Interface mutations in a minibinder against a Nitrosotenuis cupin

Target, a cupin from Nitrosotenuis: MLVVDTYAIPAACGAEESTIRQIFHPHTYKLETRYSIAHCTLGPGKSTKPHMLKSSEVYYIIKGSGTIYVDKESADVGPGKSVYVPPNSRQSIKNTSDVQLEFLCIVDPAWRKEDERFD

Starting minibinder, 91 residues: GRMLSKKEIEALKKIAEELVKKSKGKSESKVKLGKKLLKLLESKDLEKVASKAQKAFNKLFKEGKMFDTPDPEINALVVQFFVALHKIKNQ

Here is the predicted structure of the unmutated complex.
């Protein structure tokens, strides 16, 4: 059994009050998983850069509210909402609130930089 | 600011030394990170070490170097250093 304190994991700090913490990744721990799980935050009014990922992704919203964009579709999301993003979809998420947006990203197969494209 | 104890410095130093050792020939960026972390520990100032170590990690991640090797022993040592530092900051 492996137990990790998510908030003890070093955050990769992005522009505009964003953070990413890789909780479980097969290249960080000796795990028999194909997926990776990251914890993400996004500052009020901020948006992630639109991108495409070769892997599928699930967003699970912990706190705050936002709008997720997947290709030509969008949906409002808040705590407890889960969103499936198919492989190779153009995606972004915007924090539409005045508080921090906090969510998990489950990526399968596990996230790699070379699988990510920006247009 | 709070100063790191001798025991705390030794614990962090052991992790950083192992990171350098394991990364040789596998990840030049992790060798450089490990050496930088060892240098930062000379200050013994907790806030200075924590702030500068965080900046070094952010640079590593932004450059796409966190997973420049798939070796989990190497990559886990990076996380282990910051987990240890987090515990020290929070008592």
């Amino acid at each position: 059994m492996l137990v990790v304190d998510t908030y003890a994991i070093p955050a990769a700090c992005g522009a505009e009050e964003s953070t990413i913490r890789q909780i479980f990744h097969p290249h960080t721990y000796k795990l028999e998983t194909r997926y990776s799980i990251a914890h993400c935050t996004l500052g009020p009014g901020k948006s992630t850069k639109p991108h495409m990922l070769k892997s599928s992704e699930v967003y699970y919203i912990i706190k705050g509210s936002g709008t997720i964009y997947v290709d030509k579709e969008s949906a409002d999301v808040g705590p407890g909402k889960s969103v499936y993003v198919p492989p190779n979809s153009r995606q972004s998420i915007k924090n539409t609130s005045d508080v921090q947006l906090e969510f998990l990203c489950i990526v399968d197969p596990a996230w790699r930089k070379e699988d990510e494209r920006f247009d | 600011g709070r100063m790191l104890s001798k025991k705390e410095i030794e614990a962090l130093k052991k992790i950083a030394e192992e990171l350098v050792k394991k990364s040789k020939g596998k990840s030049e960026s992790k060798v450089k990170l490990g050496k930088k972390l060892l240098k930062l520990l000379e200050s013994k100032d907790l806030e200075k070490v924590a702030s500068k170590a965080q900046k070094a990690f952010n640079k590593l991640f932004k450059e796409g170097k966190m997973f420049d090797t798939p070796d989990p022993e190497i990559n886990a040592l990076v996380v282990q250093f910051f987990v240890a530092l987090h515990k020290i900051k929070n008592q």

All structures and outcomes described here come from computational prediction, and none rests on a binding measurement.

In the starting complex, binder helix 3 (Q54, F57, N58, F61) lies along target P10 to C13, where a loop runs into a strand. Binder Q54 and N58 hydrogen-bond to the backbone of target A11 and C13, respectively. The following binder loop (F67, P70) meets target Q22, H25 and H27. Binder helix 4 (P72, N75, V79, F82, V83, H86) extends from the target's H27 to K30 loop to its P10 and helical A8. Each variant is made from, and compared with, the best design so far, called the parent sequence.

1. F82M replaces a helix 4 phenylalanine that rests against target P10. Predicted affinity is lower than for the parent sequence, which is retained. The variant cannot be placed on the target with confidence. A flat aromatic ring stacks well on proline, and flexible methionine probably reproduces that fit poorly.

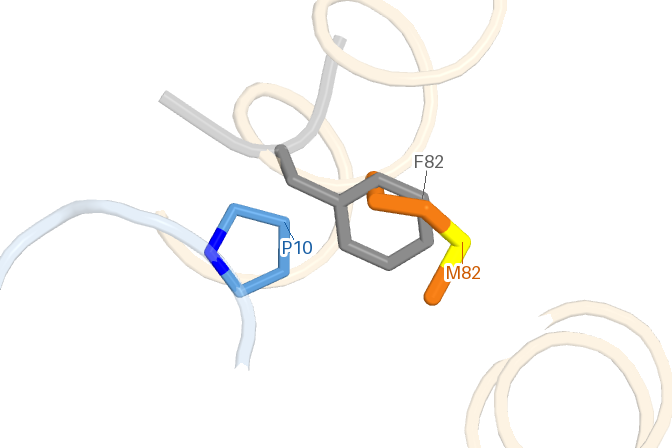
Binder mutation F82M beside target P10, with the old side chain gray, the new one orange and the target blue. Dashes in these pictures mark polar contacts in a single prediction; the text goes by what most predictions agree on, which may be fewer bonds.

2. H86S shortens a helix 4 residue that contacts target A8. The variant appears, in the prediction, to bind less strongly than the parent sequence and is dropped. Its binding geometry is uncertain, but serine may be too small to cover A8 as the histidine ring does.

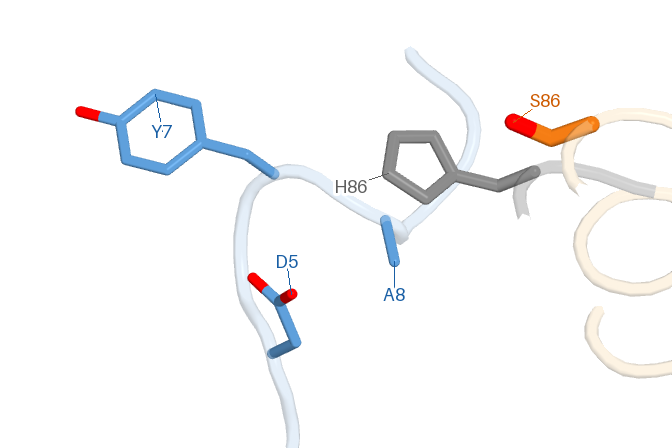
Binder mutation H86S with target D5, Y7 and A8.

3. F57G removes the helix 3 side chain that spans target P10, A11 and A12. The expectation is that this greatly weakens binding, and the parent sequence stands. No reliable complex emerges. Glycine probably leaves this nonpolar patch uncovered, and its flexible backbone may also destabilize the helix.

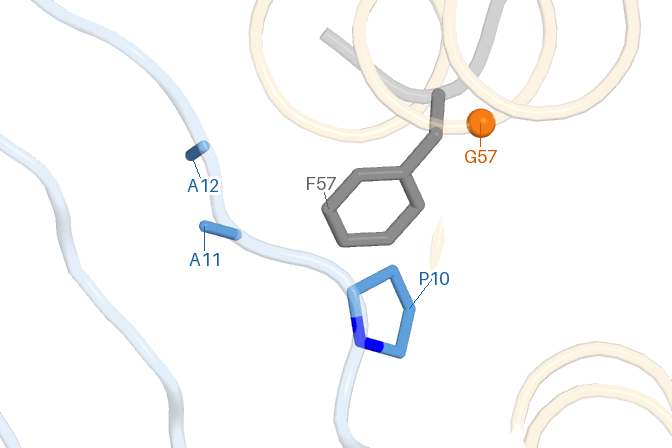
Binder mutation F57G with target P10, A11 and A12.

4. F67Y and N75A are made together. Binder F67 lies against target Q22, H25 and H27, while binder N75 touches H27 and hydrogen-bonds to its backbone. If both are applied, binding is predicted to go down, so the pair is set aside. The new contacts are unresolved. Alanine cannot form the side-chain hydrogen bond, a plausible cost, although neither mutation is tested alone.

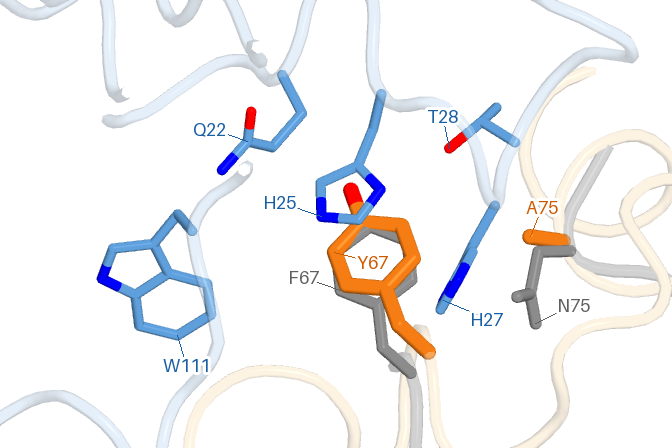
Binder mutations F67Y and N75A with target Q22, H25, H27 and T28.

5. A76S adds a hydroxyl to a helix 4 residue that only grazes target T28. The binder's modelled hold on the target is stronger, and A76S enters the parent sequence. S76 sits against target Y29, while binder N58 loses its packing against target C13. The slightly larger side chain may fit the target loop more closely; no new hydrogen bond is seen.

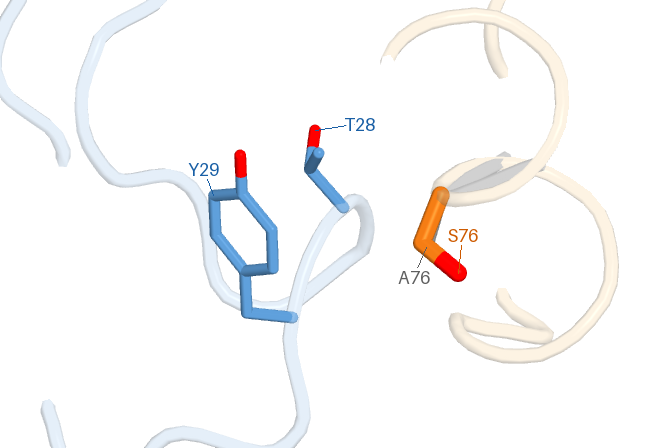
Binder mutation A76S with target T28 and Y29.

6. P72W and H86Y alter opposite ends of helix 4, where P72 contacts target T28 and Y29, and H86 contacts target A8. Computed affinity is similar to that of the parent sequence, and neither is kept. W72 spreads across target H27 to K30, and Y86 reaches target Y7 as well as A8. The wider contact brings no net benefit, though opposing effects could be cancelling.

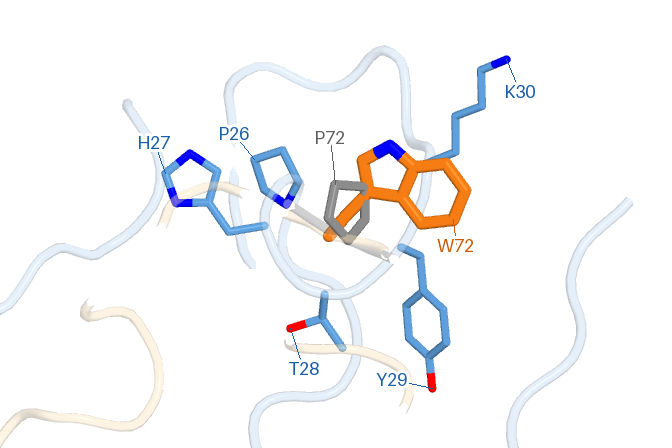
Binder mutation P72W with the target loop from P26 to K30.

7. N75S shortens the helix 4 residue that hydrogen-bonds to the backbone of target H27. This variant is predicted to bind far less strongly than the parent sequence and is discarded. S75 keeps a bond to the same backbone and also touches target T28, so the contacts do not explain the loss. The longer asparagine amide may offer better geometry.

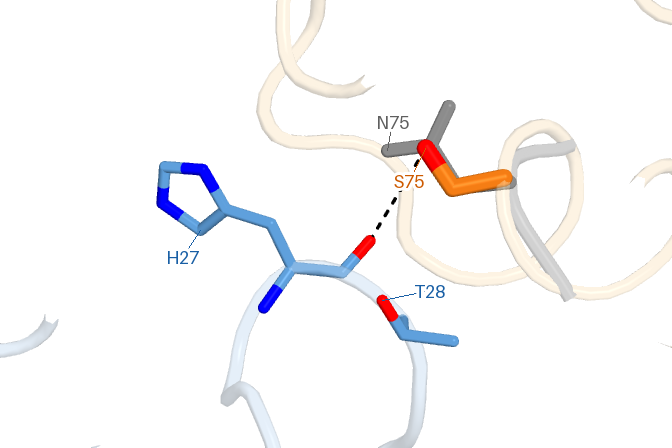
Binder mutation N75S with target H27 and T28.

8. F67A removes the loop ring lying against target Q22, H25 and H27, and S76M enlarges the residue beside target Y29. Together they are expected to weaken binding sharply, and neither is carried forward. No dependable binding mode is obtained. Lost aromatic packing, crowding at Y29, or both could be responsible.

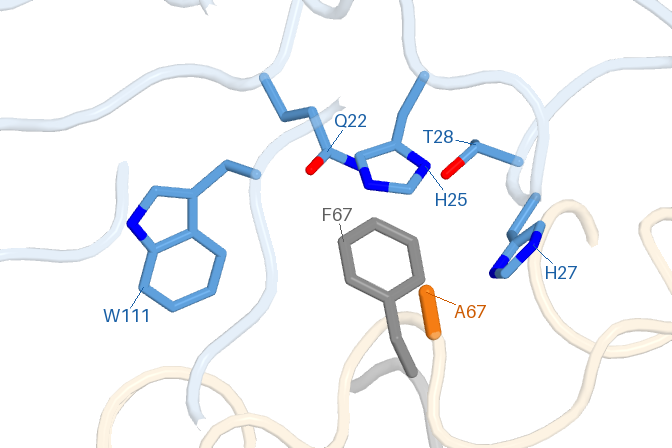
Binder mutation F67A with target Q22, H25, H27 and W111.

9. F61Y adds a hydroxyl to the helix 3 ring that contacts target A12. With this mutation, predicted binding goes up, and Y61 joins S76 in the parent sequence. Tyrosine keeps the A12 contact and extends to target Q22, which it both touches and hydrogen-bonds. Bridging these strand residues with a longer aromatic side chain probably accounts for the gain.

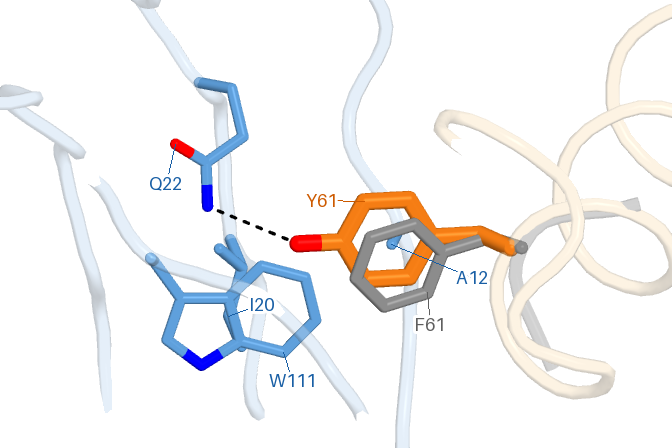
Binder mutation F61Y with target A12, I20, Q22 and W111.

10. Y61W exchanges that tyrosine, with its contacts to target A12 and Q22, for tryptophan. The binder's computed hold is essentially unchanged, so Y61 stays. W61 still touches both residues and adds target W111, but lacks the hydrogen bond to Q22. The broader ring may make up in packing what it loses in polar contact.

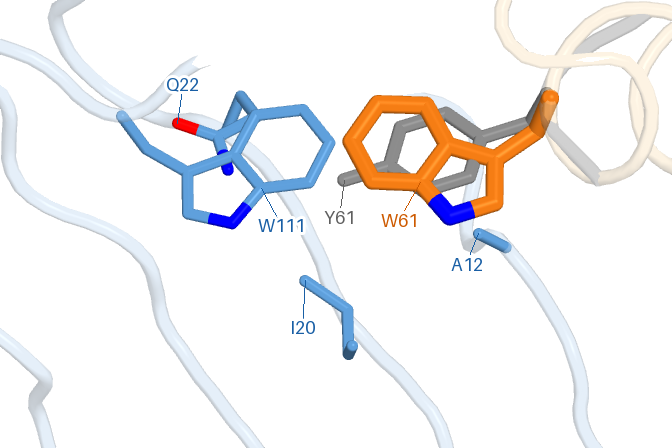
Binder mutation Y61W with target A12, I20, Q22 and W111.

11. F82W enlarges the helix 4 ring that rests on target P10. Predicted affinity is far lower than for the parent sequence, which keeps F82. The variant's placement is uncertain. Taken with F82M, this suggests that the site needs the particular size and shape of phenylalanine, with the indole probably too bulky.

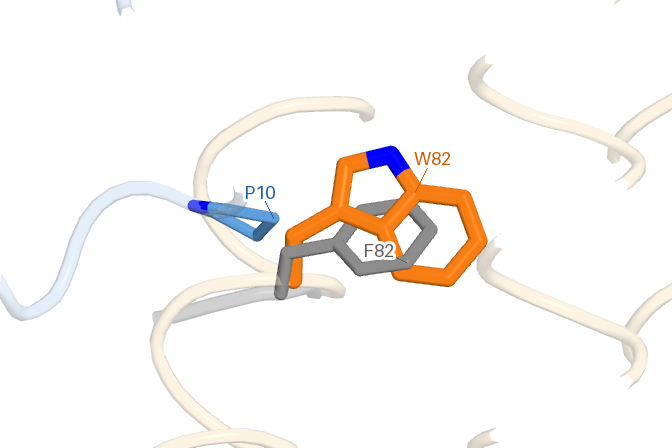
Binder mutation F82W with target P10.

12. P70K places a positive charge at a loop position that contacts target H27. The modelled variant seems to bind about as strongly as the parent sequence and is not adopted. K70 still touches H27 but lies near the similarly charged target R112, and binder P72 loses contact with target T28. These changes apparently cost little overall, suggesting that proline is not essential at position 70.

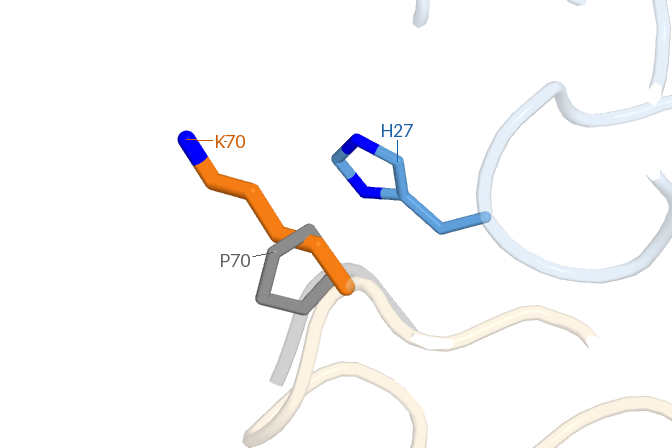
Binder mutation P70K with target H27.

13. H86F substitutes a nonpolar ring for the histidine against target A8. The prediction is that binding weakens greatly, and H86 is retained. F86 contacts target P10 instead, while binder Y61 loses its packing against target Q22 and binder V83 against A8, suggesting a shifted interface. Given the serine and tyrosine variants, position 86 may need a ring that carries a polar group.

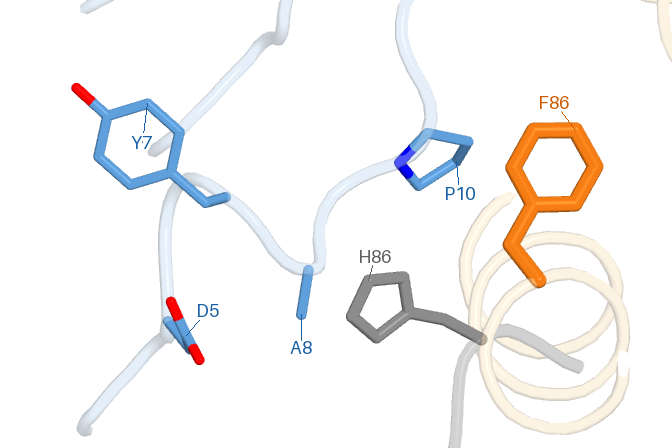
Binder mutation H86F with target D5, Y7, A8 and P10.

14. F57I and F82W change the binder rings that flank target P10, with F57 also covering target A11 and A12. If both are introduced, computed binding falls steeply, and the parent sequence stands. The complex is too uncertain to assign contacts. Because F82W alone produces a large predicted loss, the effect of isoleucine cannot be separated.

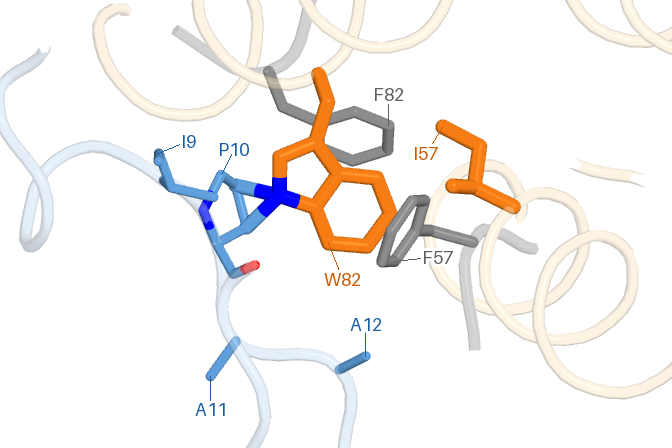
Binder mutations F57I and F82W with target I9, P10, A11 and A12.

15. Y61M replaces the tyrosine bridging target A12 and Q22, and P70D replaces the proline against target H27. The binder's predicted hold is weaker, and both are dropped. M61 touches only A12, while D70 stays against H27. Binder N58 loses its hydrogen bond to target C13, and binder F67 and P72 part from target Q22 and T28, respectively. Loss of the aromatic bridge is a plausible cause, but aspartate may contribute.

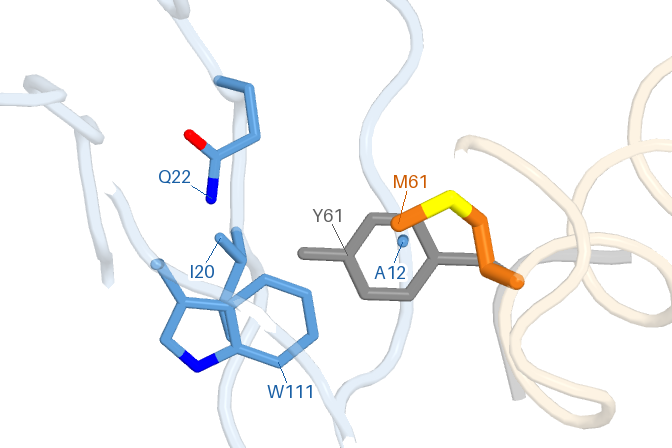
Binder mutation Y61M with target A12, I20, Q22 and W111.

16. D71Y puts an aromatic ring at a loop position that makes only glancing contact with target H27. Modelled affinity is similar to that of the parent sequence, which keeps D71. Y71 also just brushes H27, and binder P72 trades its contact with target T28 for one with H27. Position 71 is probably too peripheral for added bulk to help.

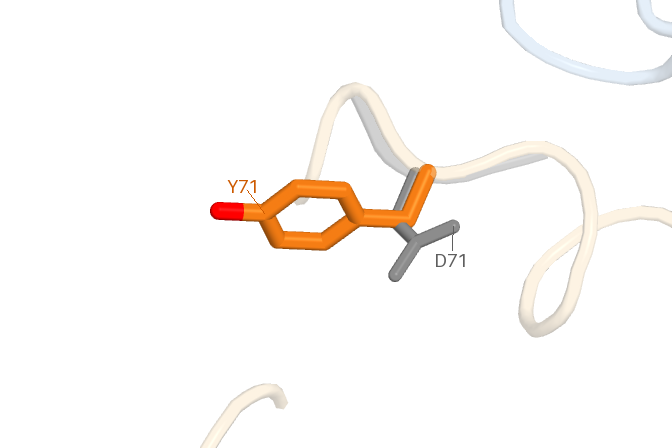
Binder mutation D71Y, with no target residue near enough to be drawn.

17. Y61W and F67Y are combined. In the parent sequence, Y61 touches target A12 and Q22 and hydrogen-bonds to the latter, while F67 contacts target Q22, H25, H27 and W111. The variant is predicted to bind more strongly, and both mutations are adopted. W61 covers A12, Q22 and W111. Y67 leaves Q22 and W111, keeps H25 and H27, and gains packing and a hydrogen bond with target T28. Since Y61W alone is neutral, F67Y appears to supply the gain, although it may depend on tryptophan covering the surface it vacates. This also points to N75A as the likelier liability in variant 4.

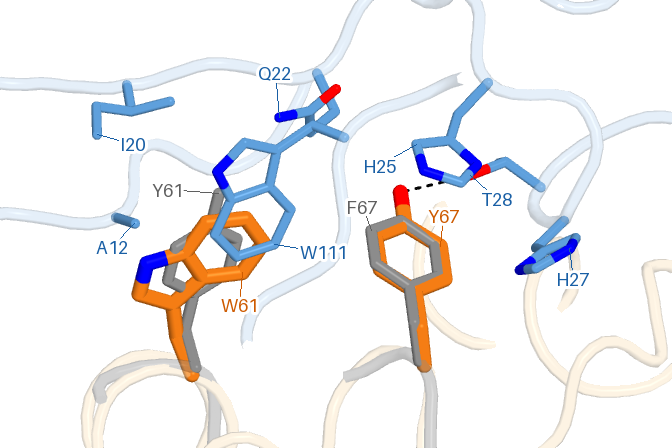
Binder mutations Y61W and F67Y with target A12, Q22, H25, H27, T28 and W111.

The best design overall is variant 17, which differs from the start by F61W, F67Y and A76S and is predicted to bind far more strongly, in a confidently modelled complex.

Final sequence: GRMLSKKEIEALKKIAEELVKKSKGKSESKVKLGKKLLKLLESKDLEKVASKAQKAFNKLWKEGKMYDTPDPEINSLVVQFFVALHKIKNQ

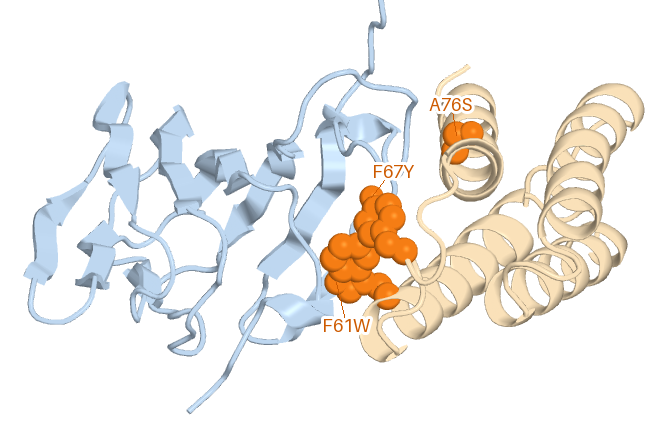
The final complex, with the target pale blue, the binder pale orange and side chains that differ from the start as orange spheres.

The predictions favor a binder that covers the target's P10 to A12 patch with closely fitted aromatic rings, with phenylalanine preferred at binder positions 57 and 82. They favor tyrosine or tryptophan at 61 to span target A12 and Q22, and the best combination pairs W61 with a Y67 that hydrogen-bonds to target T28. Along the target's H27 to Y29 loop, the preferred binder residues are asparagine at 75, bonded to the backbone, and a small serine at 76. Histidine suits position 86 beside target A8, where tyrosine is tolerated at least alongside P72W. Binder Q54 and N58 supply further hydrogen bonds to the target backbone and V83 adds packing, although these positions are untested.

The predictions disfavor methionine or tryptophan at 82, glycine at 57, a shorter side chain at 75, and serine or phenylalanine at 86. Removing the ring at 61 or 67 and placing a long side chain at 76 also look unfavorable, on the weaker evidence of paired mutations. Positions 70 to 72 accept some substitutions, but none of those variants improves predicted binding.